Biochemist: This site on the Blr8224 protein is a stretch of helices where leucines, valines and aromatic rings lie beside arginines and an aspartate. How does a 66-residue minibinder cover the greasy surface while accommodating those charges?

The target is: MAWGKCAMATELDTIFDVIERHRELSAQHAAAASVSSKLVAGPEFDAADAISEERGLALEEYADVLIHSKPTTLAGVIALSRYVASLPAWLLSDENDWHQSFLRTLADAVDEIGVR

The starting binder is: QSEEKLARILKFAEYLAENPEAFEPKKMQYAFKKIVGDDDVYVSTLVDVLEEFIKELEKYLKELKQ

Here is the predicted structure of the unmutated complex.
């Protein structure tokens, strides 16, 4: 199979969809947090803050998907690693062992791809 | 040569995945020096580990295309 030369090969690894979904959820949370941050205490702040919290929970839940999704290509491994390295820790899972889980995910992915 | 360093970084990553106490900065740096053998790189956080991992993977991919 000809890798890297096919103009239509943008979806060979589903990890890129996972990264994009996490990026999308992160942007939705940031937008909601921006709305609430511009309000004084009161009913409007409370409503905006609730939306921000809901979006933060959705983002946190998807962070678990992100750190457990195995890329199927080395380009995907690089993209996922670079993306996770760029995130503040609070955007990822609150669980104490997420570092372990993520490193295990990466190592398993590389082993399945066949890098020695 | 880049294949060997990548293999050592993979071994280091597997070590960290199996040994949660090794995420302490001093223990992590000690293990990195022992397993990877690169005294010029300071590794004390997951981000440091990922940066080294990315660097070696990119080298490996570049060599595969030659």
């Amino acid at each position: 199979m000809a890798w890297g030369k096919c103009a239509m090969a943008t979806e060979l690894d589903t990890i890129f969809d996972v990264i994009e979904r996490h990026r999308e959820l992160s942007a939705q949370h940031a937008a909601a947090a921006s709305v609430s941050s511009k309000l004084v205490a009161g009913p409007e702040f409370d409503a905006a803050d609730a939306i921000s919290e809901e979006r933060g929970l959705a983002l946190e839940e998807y962070a678990d998907v992100l750190i457990h999704s195995k890329p199927t290509t080395l380009a995907g491994v690089i993209a996922l690693s670079r993306y996770v390295a760029s995130l503040p820790a609070w955007l990822l899972s609150d669980e104490n062992d997420w570092h372990q889980s993520f490193l295990r995910t990466l190592a398993d992915a590389v082993d399945e791809i066949g890098v020695r | 040569q880049s294949e060997e360093k990548l293999a050592r970084i993979l071994k280091f990553a597997e070590y960290l995945a199996e040994n949660p106490e090794a995420f302490e900065p001093k223990k992590m740096q000690y293990a990195f020096k022992k397993i990877v053998g690169d005294d010029d790189v300071y590794v004390s956080t997951l981000v440091d580990v990922l940066e080294e991992f990315i660097k070696e993977l990119e080298k490996y991919l570049k060599e595969l295309k030659q």

Structural biologist: It uses helix 1, the following loop and helix 3. The structures and all effects on binding are computed predictions, not measurements. Each mutant carries substitutions in the binder and is compared with the template, meaning the best design so far.

Biochemist: What does Leu6Gly/Phe53Trp do?

Structural biologist: Predicted affinity falls sharply. In the template, Leu6 touches target Val115, while Phe53 sits against target Val77, Leu106 and Val110. The mutant has no reliable placement, but glycine may loosen helix 1 and tryptophan may crowd its neighbours.

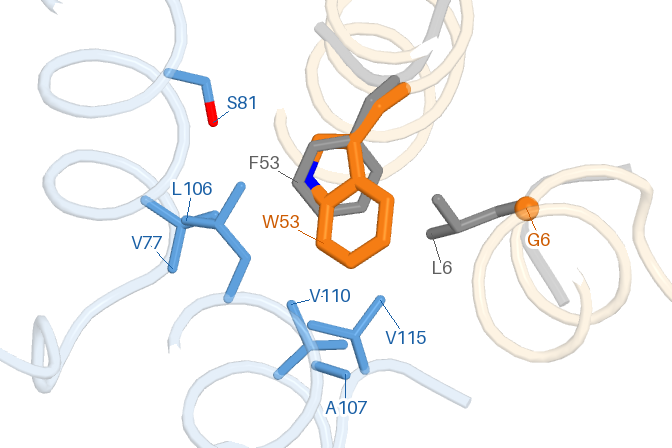
Leu6Gly/Phe53Trp near target Val77, Leu106, Val110 and Val115, with old side chains gray, new ones orange and target residues blue. Here and below, any dashes link polar atoms that lie close in one sampled model; only those that persist from model to model count as bonds in the text.

Biochemist: And Ala17Leu/Leu50Gly?

Structural biologist: Computed binding goes far down. Ala17 lies against target Arg104 and hydrogen-bonds to it through its backbone; Leu50 covers target Val84, Ala85 and Phe102. Glycine would leave that hydrophobic patch bare, although the new arrangement is uncertain.

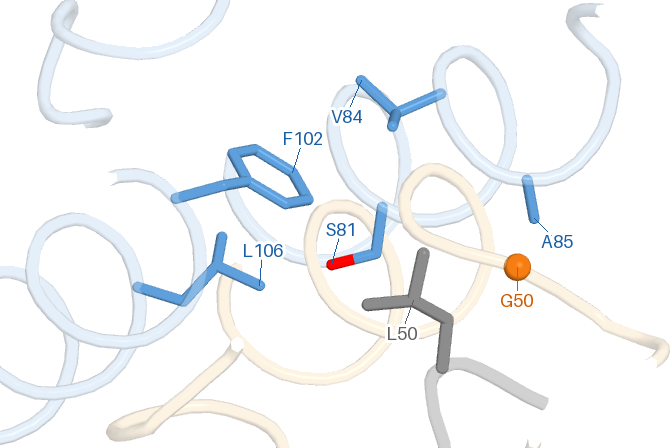
Leu50Gly overlaid on the template's pose, by target Val84, Ala85 and Phe102.

Biochemist: How about Ala17Val/Phe23Leu?

Structural biologist: It is predicted to impair binding severely. The loop's Phe23 normally rests on target His99 and Leu103. Without a trustworthy pose, I can only suggest that leucine covers them less well, or that valine fits poorly beside target Arg104.

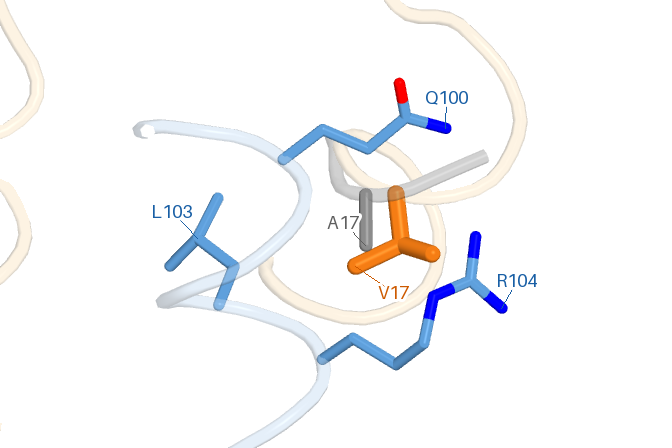
Ala17Val beside target Gln100, Leu103 and Arg104.

Biochemist: What happens with Ile54Ser/Leu61Phe?

Structural biologist: The pair is predicted to destabilize the complex greatly, leaving its geometry unclear. On helix 3, Ile54 ordinarily meets target Ser81 and Arg82, and Leu61 meets target Leu74 and Ile78. Serine offers less nonpolar surface, and phenylalanine may be too bulky.

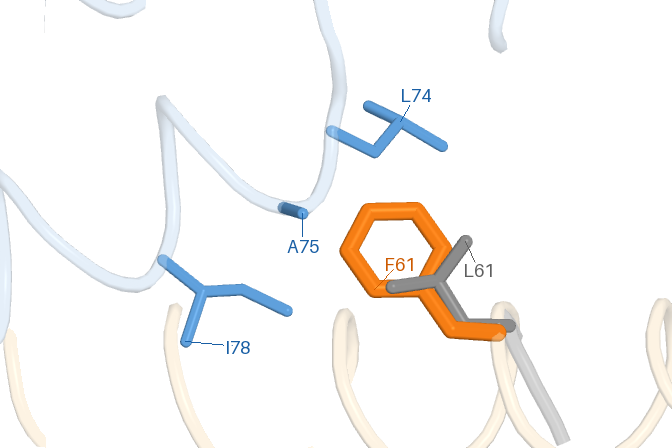
Leu61Phe superimposed on the template's pose, near target Leu74, Ala75 and Ile78.

Biochemist: And Leu57Lys/Leu61Met?

Structural biologist: Predicted affinity falls steeply, and no dependable pose emerges. Leu57 nestles against target Val77 and Ile78, where burying lysine's charge would probably be costly. Methionine's share cannot be separated out.

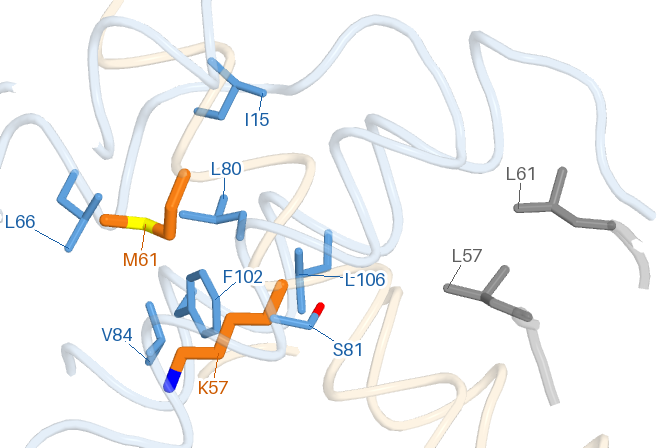
Leu57Lys/Leu61Met laid over the template's pose, with target residues including Leu80, Ser81 and Val84.

Biochemist: What about Ala17Leu/Leu50Phe?

Structural biologist: That is predicted to be very harmful. Both side chains grow where the template already touches the target, at Arg104 and around Phe102. Crowding is plausible, though the mutant's contacts are unresolved.

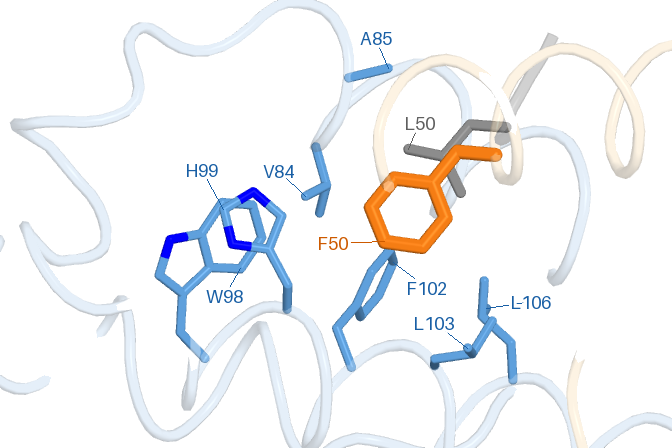
Leu50Phe among target Val84, Ala85, Trp98 and Phe102.

Biochemist: How does Glu18Pro/Val47Leu fare?

Structural biologist: Computed binding goes down heavily, with no clear docking arrangement. In the template, Glu18 only grazes target Gln100, and Val47 contacts target Ala85. Proline lacks a backbone amide hydrogen and could distort helix 1; leucine could also be too long.

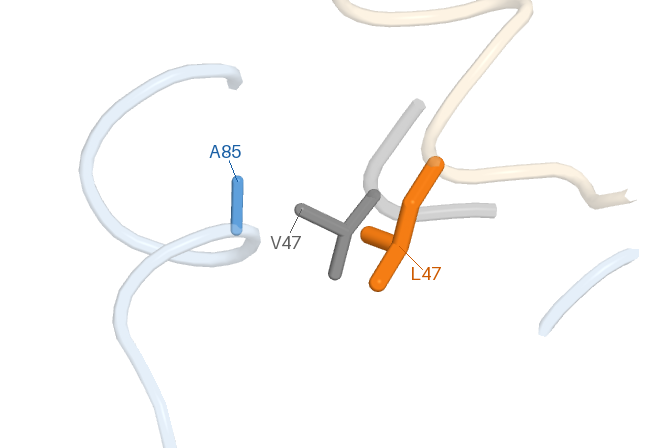
Val47Leu next to target Ala85.

Biochemist: And Ala7Glu/Leu10Val?

Structural biologist: Predicted affinity rises greatly, and this becomes the template. Val10 keeps leucine's contact with target Val110 and adds target Ala107, while Glu7, like alanine, merely brushes target Arg116. Binder Glu18 also gains a salt bridge to target Arg104. Perhaps the shorter valine lets helix 1 settle better, but either substitution could contribute.

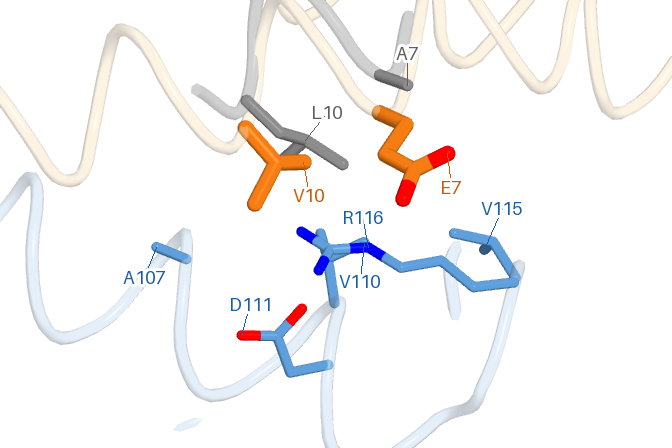
Ala7Glu/Leu10Val facing target Ala107, Val110 and Arg116.

Biochemist: What follows from Phe53Val/Glu58Tyr?

Structural biologist: A large fall in predicted affinity. The pose is too doubtful to read, but valine probably cannot span target Val77, Leu106 and Val110 as the ring does, and neutral tyrosine cannot keep Glu58's salt bridge to target Arg82.

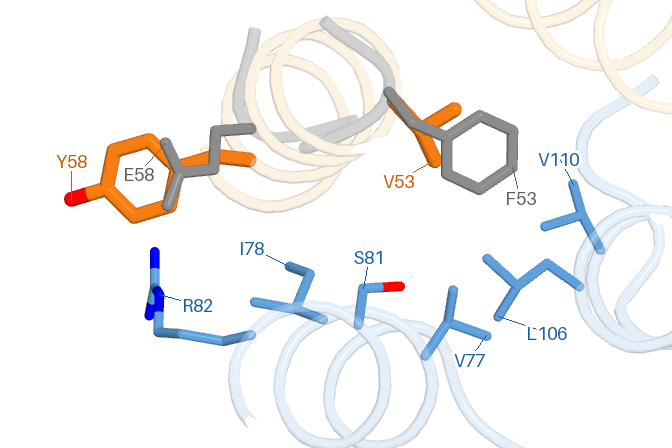
Phe53Val/Glu58Tyr with target Val77, Arg82, Leu106 and Val110.

Biochemist: And from Val47Ala/Tyr60Leu?

Structural biologist: They are predicted to impair binding strongly. Ala47 loses steady contact with target Ala85. Leu60 still touches target Leu74 and Val115 but lacks tyrosine's hydrogen bond to the Val115 backbone. Binder Ala17 and Phe53 also lose target Leu103 and Val77, respectively, suggesting wider loosening.

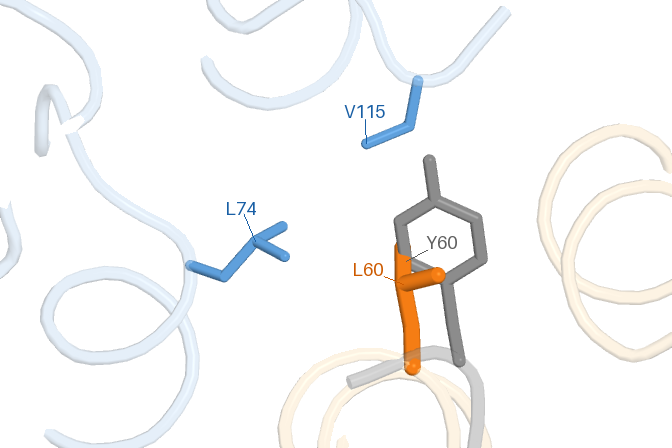
Tyr60Leu by target Leu74 and Val115.

Biochemist: What does Leu6Trp/Glu7Asp give?

Structural biologist: Computed binding goes far down. Trp6 meets target Val110 instead of Val115, and binder Val10 loses target Ala107 and Val110. Asp7 and Glu14 both gain salt bridges to target Arg116, which apparently cannot repay the lost packing.

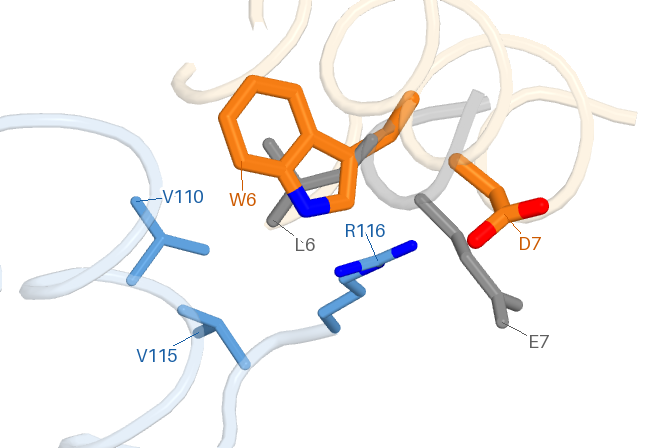
Leu6Trp/Glu7Asp near target Val110, Val115 and Arg116.

Biochemist: How about Ala17Asp/Tyr60Lys?

Structural biologist: This is predicted to destabilize the complex severely. Asp17 pairs with target Arg104, but binder Glu18 loses that salt bridge, and the backbone hydrogen bond that this template's Ala17 makes with target Gln100 disappears. Lys60 scarcely reaches target Leu74 and gives up Val115.

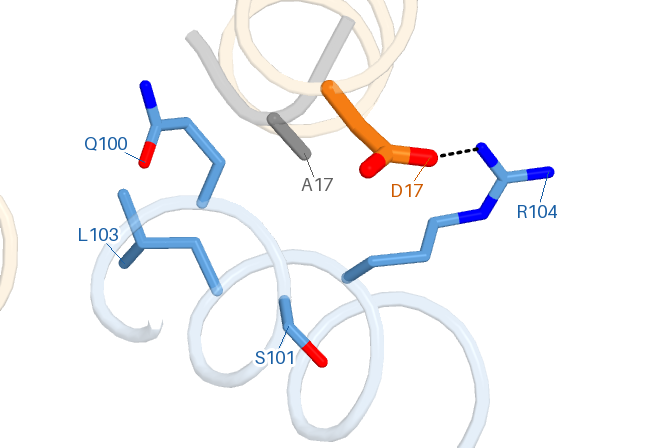
Ala17Asp alongside target Gln100, Leu103 and Arg104.

Biochemist: And Val10Leu/Leu46Ile?

Structural biologist: Predicted affinity falls a long way. Ile46 retains target Trp98, His99 and Leu103, whereas Leu10 trades target Ala107 for Arg116. Binder Leu50 and Phe53 lose target Val84 and Val110, respectively. That fits a preference for valine at position 10, though isoleucine may contribute.

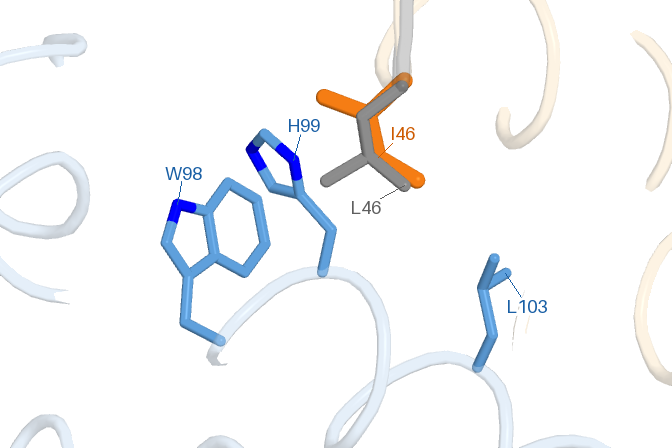
Leu46Ile against target Trp98, His99 and Leu103.

Biochemist: What about Glu14Leu/Leu50Met?

Structural biologist: Computed binding goes down. Leu14 removes a negative charge near target Asp111, and Met50 exchanges target Val84 for Ser81 and Leu106. Binder Ala13 gains target Leu103, but Ala17 and Phe23 lose it, which may outweigh the relieved repulsion.

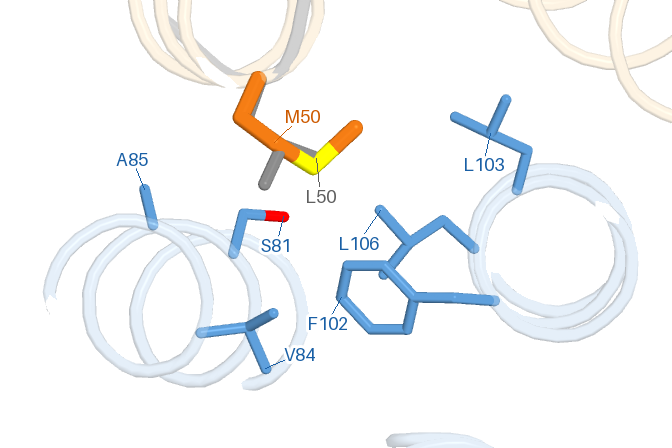
Leu50Met amid target Ser81, Val84, Phe102 and Leu106.

Biochemist: How does Ala17Leu/Leu46His fare?

Structural biologist: It is predicted to be very harmful, with no credible pose. Leu46 normally lies against target Trp98, His99 and Leu103, a patch that may suit the more polar histidine poorly. Leucine at position 17 could again be too large.

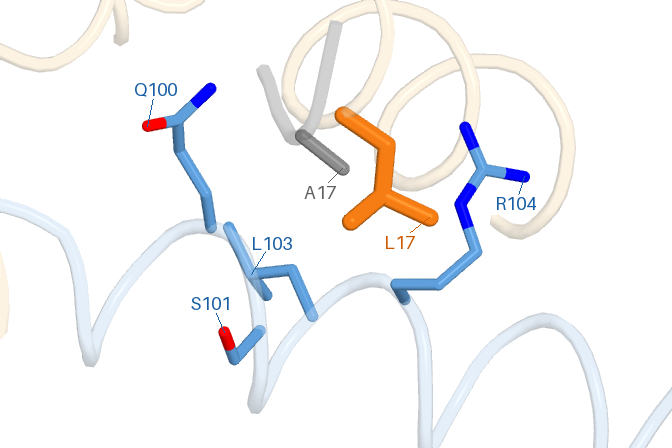
Ala17Leu overlaid on the template's pose, beside target Gln100, Leu103 and Arg104.

Biochemist: And Glu7Lys/Ala13Ile?

Structural biologist: It is predicted to improve binding, so both substitutions are kept. Where glutamate hardly touches the target, Lys7 lies along target Val115 and hydrogen-bonds to the Arg116 backbone. Ile13 rests against target Leu103, which alanine only skims. Binder Leu50 loses target Val84, but the longer reach of the pair seems to compensate.

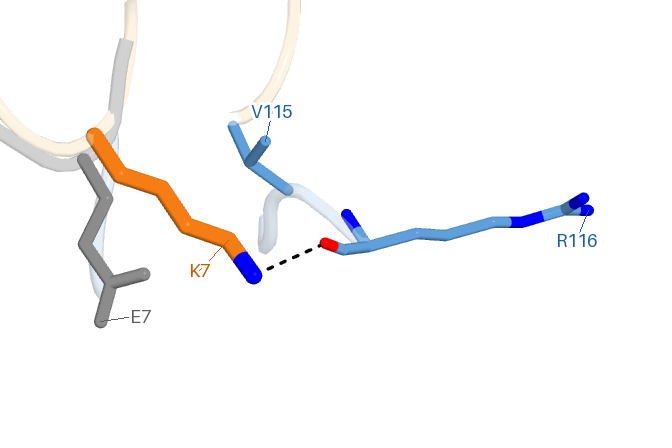
Glu7Lys next to target Val115 and Arg116.

Biochemist: Which design is best overall?

Structural biologist: That last mutant, which differs from the start by Ala7Lys/Leu10Val/Ala13Ile and has far higher predicted affinity.

Its sequence is: QSEEKLKRIVKFIEYLAENPEAFEPKKMQYAFKKIVGDDDVYVSTLVDVLEEFIKELEKYLKELKQ

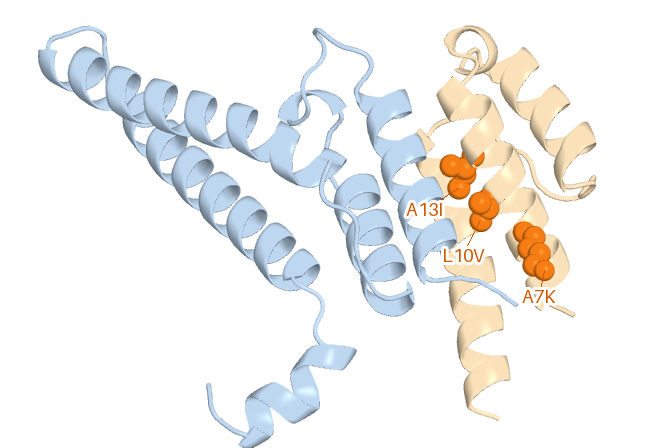
The whole final complex, with the target pale blue, the binder pale orange and the Ala7Lys/Leu10Val/Ala13Ile side chains as orange spheres.

Biochemist: So what does this target want from a binder?

Structural biologist: The predictions favor a closely fitted hydrophobic face: aliphatic Leu46, Leu50, Ile54, Leu57 and Leu61 with aromatic Phe53 on helix 3, and Phe23 in the loop. On helix 1, they favor leucine at 6, compact valine at 10, isoleucine at 13 and small alanine at 17. At the edges, Glu18 and Glu58 pair with target arginines, while Lys7 and Tyr60 combine packing with hydrogen bonds to the backbone of the target's tail.

Because the substitutions come in pairs, individual preferences remain inferences. Still, the predictions argue against enlarging position 17, putting glycine or proline in the helices, resizing or charging the central hydrophobic residues, and trading packing for extra salt bridges.